The target is a ChrR-like cupin domain-containing protein from Streptomyces.

Target sequence: MAGTEALARIDPVELYPGVTAHVLDWTSPADGSDPLPREAYVRFAPGSGYTEPDHHGDTSEIVVVVDGELQDEAGSYPVGSRIRGAQGSTHTPRSEQGCLLYVYFPQR

Starting minibinder sequence: QVEKVPPRRYPDGYSYVFIFEPRPRDSELQVTLYYDRDGRLLSIEPLLRDGDAYYRRRPEYDAAGRPVSVTRERLV

Predicted starting complex, target first:
């Protein structure tokens, strides 16, 4: 049986100037704690980036570069790149040309 | 850790397929990126398993490729 469930329009949340997130799915903690993003698209306007280091407290973030190119201290990541951050690592992502990322948190 | 995935090619474009390993308490996720021959993004189709069914999350995109809404379709 096929069924379609339309979600409400996804309003972007600005994380940093020019860096916006469109959260597609949230955790539903049984203990009543605040939901956290589980799945999102993140867009970097050209020349934008995080203005402070991004700390990965857990190591379960997966990033897929969907359009454009992402940069950090270790290099550049074009379309088709899948990035897994090491636990405890930090980096300051940016995108000179602009990019679109798909972000998933498998441990959430 | 960084991995580059080779595309799957078709006469009218190409795609990238990513399969994420399931969490012990969660669904397996497949993400497919579709492009035309000129490298323009046509769609991003995440596919989730929820229990014993698969759900496709079909984002709607504007001309800049930004997601603006999502529909959820049960496939089986």
């Amino acid at each position: 049986m096929a069924g379609t469930e339309a979600l409400a329009r996804i309003d972007p949340v600005e994380l940093y100037p020019g860096v916006t997130a469109h959260v597609l799915d949230w955790t539903s903690p049984a203990d009543g704690s605040d939901p956290l993003p589980r799945e999102a698209y993140v867009r970097f306007a050209p020349g934008s980036g995080y203005t402070e280091p991004d700390h990965h407290g857990d190591t379960s973030e997966i990033v897929v570069v969907v359009d454009g190119e992402l940069q950090d201290e270790a290099g550049s990541y074009p379309v088709g790149s899948r990035i897994r951050g090491a636990q405890g690592s930090t980096h300051t992502p940016r995108s000179e040309q602009g990019c679109l990322l798909y972000v998933y948190f498998p441990q959430r | 850790q960084v991995e580059k995935v080779p595309p799957r090619r078709y006469p009218d474009g190409y795609s990238y397929v990513f399969i994420f390993e399931p969490r012990p308490r969660d669904s397996e996720l497949q993400v497919t990126l579709y492009y035309d021959r000129d490298g323009r993004l046509l769609s991003i189709e995440p596919l989730l398993r929820d229990g014993d069914a698969y759900y496709r999350r079909r984002p709607e995109y504007d001309a800049a490729g930004r997601p603006v809404s999502v529909t959820r379709e049960r496939l089986v």

Every structure and outcome here is a computed prediction, not a laboratory measurement.

## Y35F

Y35, on binder strand 4, hydrogen-bonds to the backbone of target V66 and rests against target V79. Does the Y35F variant enhance binding to the target?

No, it is predicted to reduce binding greatly. The variant cannot be placed reliably, so its contacts are unknown. Phenylalanine lacks only the hydroxyl, which suggests that the hydrogen bond matters. The starting design remains the reference, the best design so far.

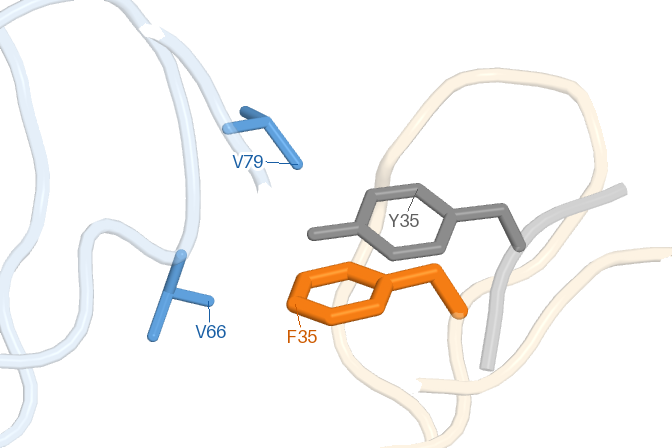
Y35F laid onto the earlier pose near target V66 and V79, with the old side chain gray, the new one orange and target residues blue. Dashes in these pictures mark polar contacts in a single prediction; a bond that most other predictions lack is treated as absent in the text.

## K4Q

K4, on binder strand 1, lies against target P78. Does K4Q improve binding?

No, the prediction is roughly neutral. Glutamine instead touches target S81 and hydrogen-bonds to it, apparently an even trade. The swap is not kept.

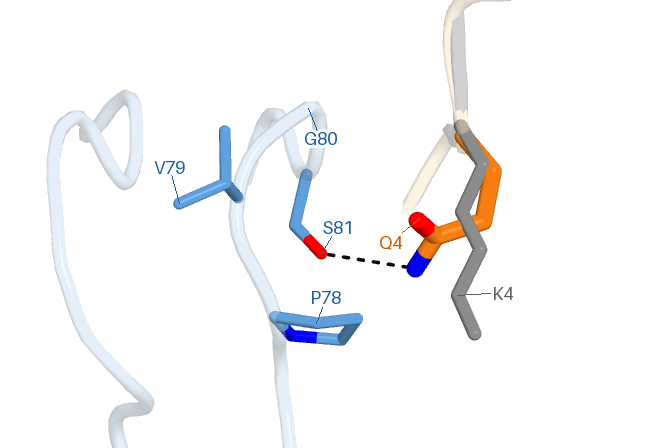
K4Q with target P78, V79, G80 and S81.

## E3D/F18L

E3, on binder strand 1, pairs backbones with target R82 and forms a salt bridge to it. F18, on binder strand 3, covers target V64, G80 and R82. Does E3D/F18L weaken or strengthen the association?

It weakens the predicted association severely, and no dependable structure emerges. The shorter acid may reach the arginine poorly, or leucine may underfill the ring's space, but neither swap is tested alone. Both are dropped.

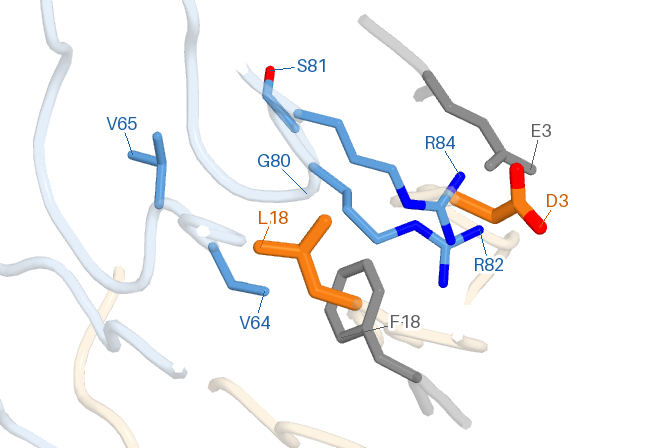
E3D/F18L laid onto the earlier pose, with target residues including V64, G80 and R82.

## E28V

E28, on binder strand 4, has no consistent contact with the target. Is E28V a good idea or a bad idea for binding?

A good idea: predicted affinity rises sharply. Valine settles against target Y104 and hydrogen-bonds to it through its backbone, while binder L29 leaves that ring. A compact, branched, nonpolar side chain probably suits both the strand and the aromatic surface, and removing a negative charge near target E39 may help. This variant becomes the reference.

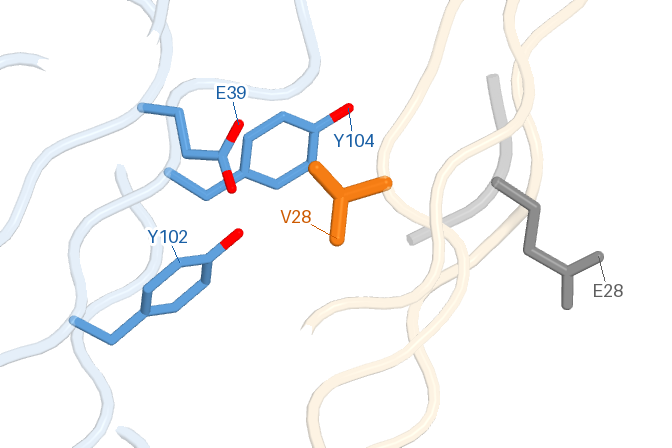
E28V with target E39, Y102 and Y104, the old binder laid onto the new pose.

## R72L

R72, on binder strand 7, holds target E5 through backbone pairing and a salt bridge. What is the predicted binding consequence of R72L?

None. Leucine keeps the backbone pairing and leans against target E5, so the salt bridge seems dispensable. The reference keeps its arginine.

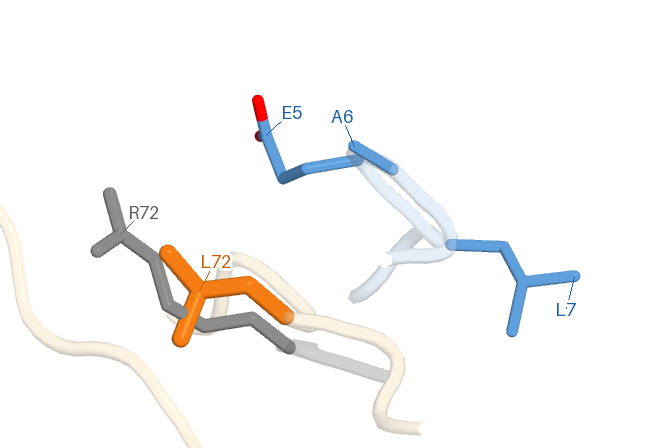
R72L with target E5, A6 and L7.

## P59S/Y61F

On binder strand 6, P59 only grazes target Y41, and Y61 has no regular partner. What does P59S/Y61F do to complex formation?

Complex formation is predicted to be favoured. Serine meets target Y41 and hydrogen-bonds to it, while phenylalanine reaches the nonpolar target L100. Either contact could contribute, as could freeing the strand of a proline, so neither swap gets sole credit. Both join E28V in the reference.

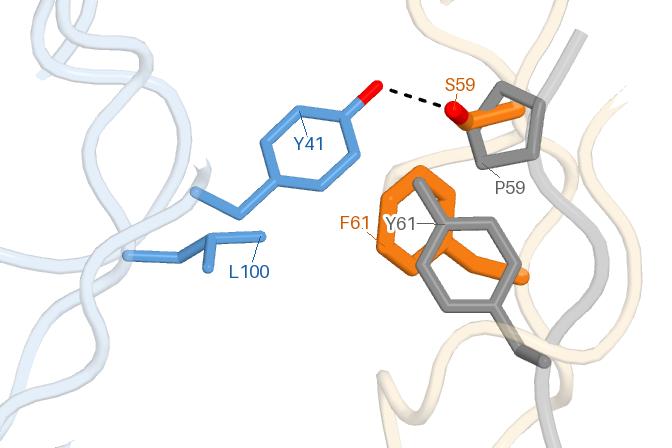
P59S/Y61F with target Y41 and L100.

## V28F

Binder V28 now sits against target E39 and Y104, with its backbone hydrogen-bonded to the latter. Does the V28F variant enhance binding?

No, it reduces predicted binding. The ring reaches target I62, Y102 and Y104, but the backbone bond disappears, and binder V31 loses touch with target Y102. The extra bulk probably disturbs how the strand lies, even though binder S27 gains a hydrogen bond to target Y104. Valine stays.

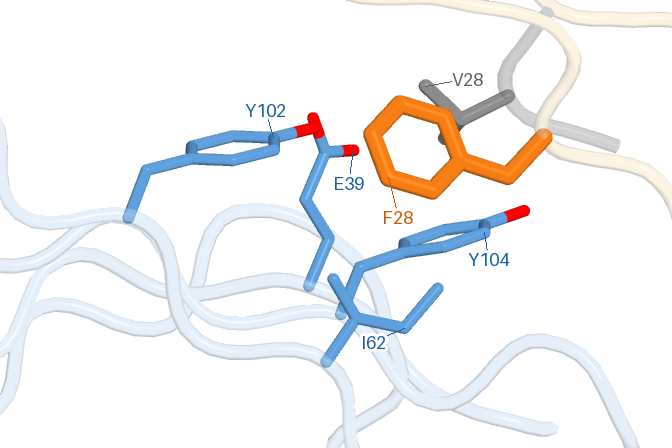
V28F with target E39, I62, Y102 and Y104.

## R66E

R66, in a binder loop, just brushes target R43. Does R66E improve binding?

No, it is roughly neutral in the prediction. Glutamate forms a salt bridge with target R43, but the attraction may only repay the cost of shedding water and restraining a loop. The swap is not carried forward.

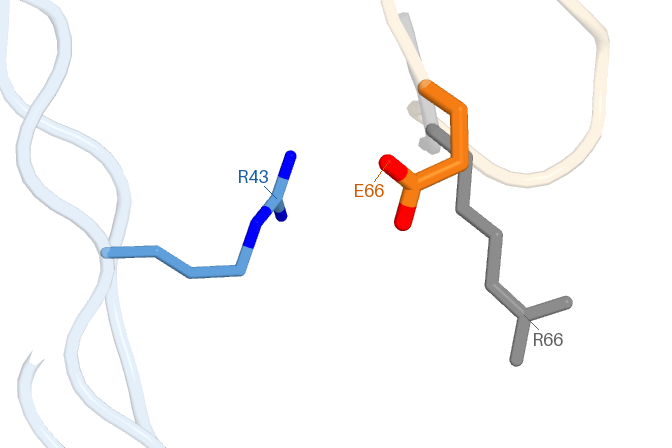
R66E with target R43.

## Y35F/S69A

Binder Y35 still bonds to the backbone of target V66 and touches target V79, while S69, on binder strand 7, has no stable contact. Does Y35F/S69A weaken or strengthen the association?

It weakens the modelled association greatly. Neither new residue holds the target, and the binder shifts, losing strand 1 contacts with target Y77, R82 and R84. Because Y35F alone also fares very badly, the missing tyrosine hydroxyl is the likelier cause. The reference stands.

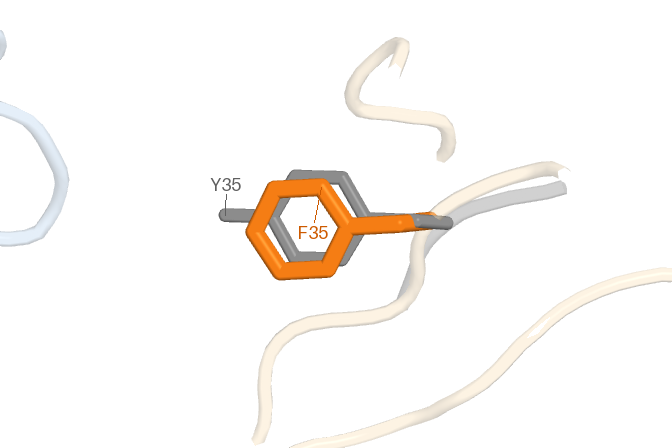
Y35F with the old binder laid onto the new pose and no target residue near enough to draw.

## Y16F

Y16, on binder strand 3, lies over target V79 and G80. Is Y16F a good idea or a bad idea?

A bad idea: predicted binding drops steeply. The ring loses its hold, the binder moves, and its strand 1 gives up contacts with target Y77, R82 and R84. The hydroxyl appears important, although the contacts of Y16 do not explain why. Tyrosine is retained.

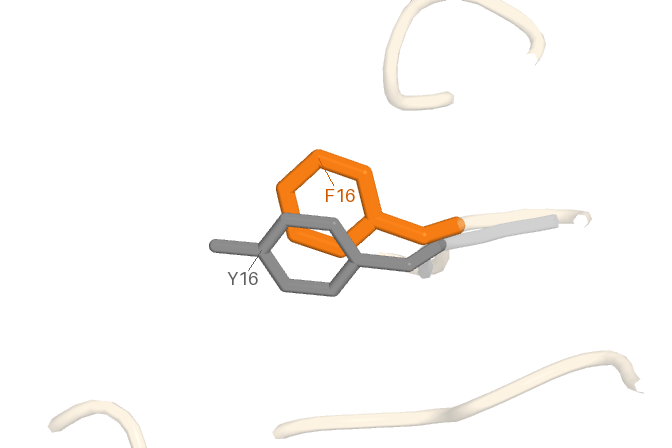
Y16F with the old binder laid onto the new pose and no target residue within drawing range.

## V31A

V31, on binder strand 4, rests against target Y102. What is the predicted binding consequence of V31A?

None. Alanine only skims the ring, while the backbone of binder A64 gains a hydrogen bond to target R43. The valine contact is probably minor, or offset by such adjustments. The reference is unchanged.

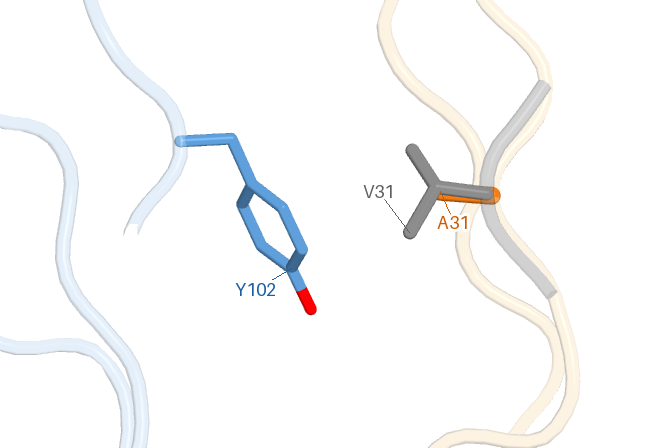
V31A with target Y102.

## Y16H/R23D

Binder Y16 covers target V79 and G80, and R23, in a binder loop, lightly touches target Y104, P106 and Q107. What does Y16H/R23D do to complex formation?

Complex formation is predicted to be disfavoured. Histidine finds no lasting partner, aspartate grazes target R82, and the binder shifts and loses strand 1 contacts. The resemblance to Y16F points to the loss of tyrosine, though the charge reversal may contribute. Neither swap is kept.

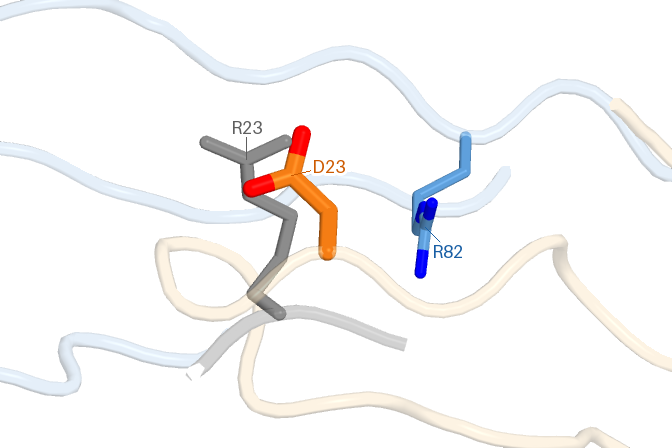
R23D with target R82, the old binder laid onto the new pose.

## E3G/S59N

Binder E3 holds target R82 by backbone pairing and a salt bridge, and binder S59 hydrogen-bonds to target Y41. Does the E3G/S59N variant enhance binding?

No, it reduces computed binding by a large margin. In a shifted pose, glycine makes no steady contact, asparagine touches target L24, and binder strand 1 loses its pairing with target G80, R82 and R84. Flexible glycine plausibly loosens that strand, but its effect cannot be separated from that of S59N. Both are discarded.

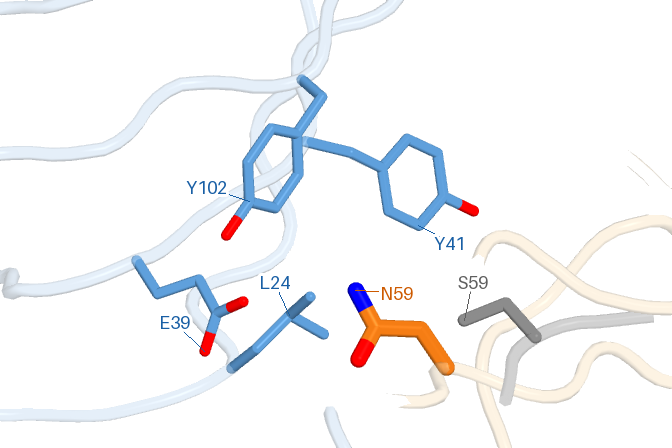
S59N with target L24, E39, Y41 and Y102.

## I19P/P67L

I19, on binder strand 3, hydrogen-bonds through its backbone to target R82. P67, in a binder loop, has no persistent contact in the current reference. Does I19P/P67L improve binding?

Yes, predicted binding improves. The new proline keeps the bond to target R82, leucine reaches target L7 and Y41, and binder E21 gains a salt bridge to target R84. Leucine may add nonpolar contact while proline stiffens a useful backbone shape, though their shares are unknown. Both enter the reference.

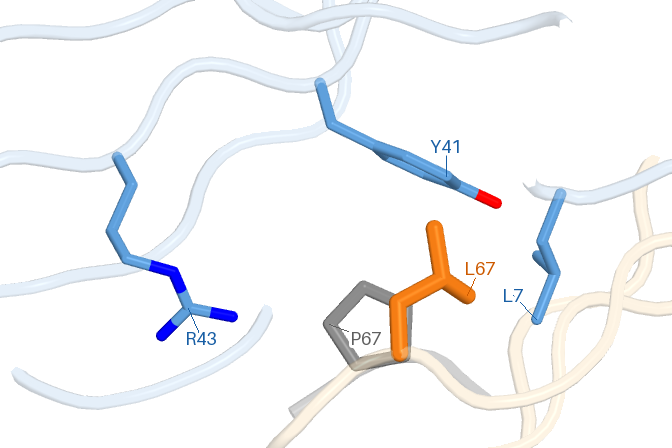
P67L with target L7, Y41 and R43.

## P46E

P46, on binder strand 5, sits against target Y102. Does P46E weaken or strengthen the association?

It strengthens the predicted association. Glutamate keeps that contact and hydrogen-bonds to target Y41, while binder D26 gains a salt bridge to target R38. The benefit may lie in removing proline, which has no backbone NH and fits strands poorly, more than in the particular replacement. The swap joins the reference.

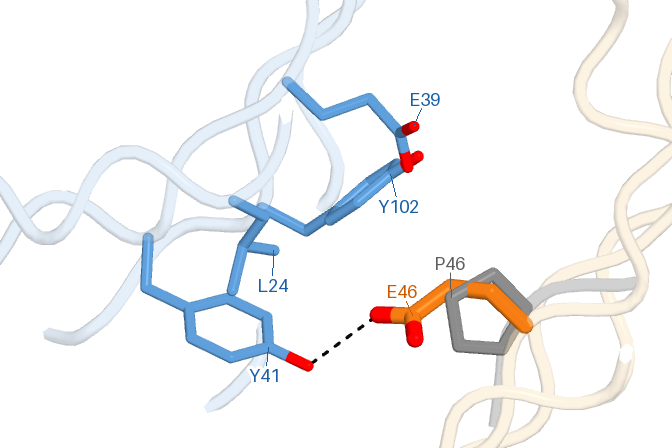
P46E with target L24, E39, Y41 and Y102.

## V28S/L48G

Binder V28 contacts target E39 and Y104, while L48, on binder strand 5, only brushes target E39. Is V28S/L48G a good idea or a bad idea?

A bad idea: expected binding falls sharply. Neither new residue engages the target, binder F20 leaves target I62 and Y104, and binder D26 loses its salt bridge. Lost nonpolar bulk and less stable strands are plausible causes, with either swap potentially responsible. The reference holds.

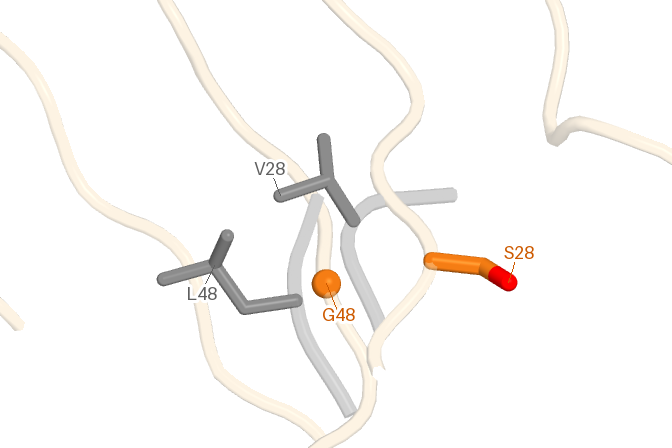
V28S/L48G with the old binder laid onto the new pose and no target residue close enough to show.

## I44V

I44, on binder strand 5, touches target Y41 and V66. What is the predicted binding consequence of I44V?

None. The shorter valine retains target Y41 but no longer reaches target V66, and binder E46 loses its hydrogen bond to target Y41. Binder L33 gains contact with target V64, which may compensate. Isoleucine stays.

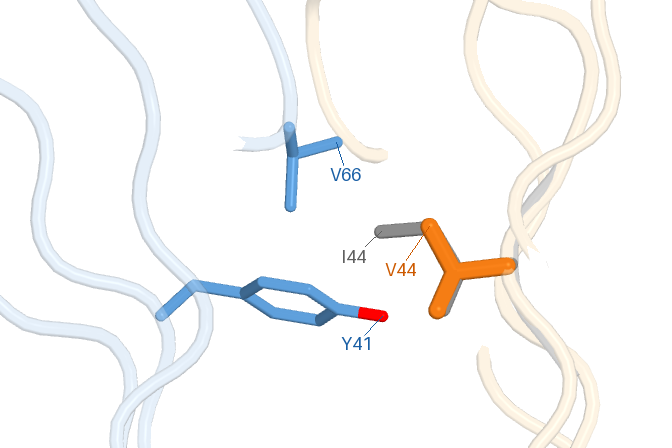
I44V with target Y41 and V66.

## E46V

Binder E46 hydrogen-bonds to target Y41 and lies against target Y102. What does E46V do to complex formation?

It is predicted to leave complex formation essentially unaffected. Valine gives up the hydrogen bond but still touches target Y102. This supports the inference that P46E helps mainly by removing proline. The reference keeps glutamate.

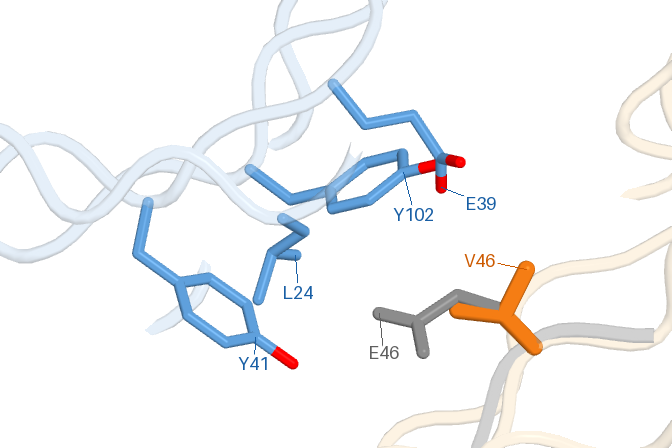
E46V with target L24, E39, Y41 and Y102.

## What the predictions favour

The highest-ranked design carries I19P/E28V/P46E/P59S/Y61F/P67L. It is predicted to bind far better than the start, with a confidently modelled interface.

Final sequence: QVEKVPPRRYPDGYSYVFPFEPRPRDSVLQVTLYYDRDGRLLSIEELLRDGDAYYRRRSEFDAAGRLVSVTRERLV

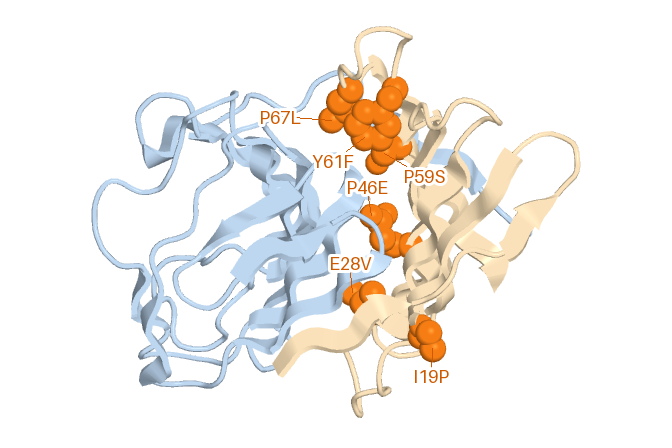
The final complex, with the target pale blue, the binder pale orange and side chains that differ from the start as orange spheres.

The predictions favour a binder whose first strand pairs with the backbone of target G80, R82 and R84, with binder E3 adding a salt bridge. Nearby, they favour tyrosine at binder positions 16 and 35, where even losing the hydroxyl is very costly. The rings of binder F18 and F20 cover target V64, I62 and Y104, although neither is tested alone.

Against target Y104, the favoured residue at binder position 28 is compact and nonpolar, with valine ahead of both glutamate and phenylalanine. At binder position 46, glutamate outranks proline, and valine does about as well as glutamate. Binder S59 and L67 against target Y41, binder F61 against target L100, and binder P19 beside target R82 are also favoured, but only on evidence from paired swaps.

Binder positions 4, 31, 44, 66 and 72 tolerate the swaps tried, and an added salt bridge or hydrogen bond does not by itself raise predicted affinity. The predictions argue against replacing either key tyrosine, crowding position 28, or making the paired swaps that shorten binder E3 or put glycine into a strand.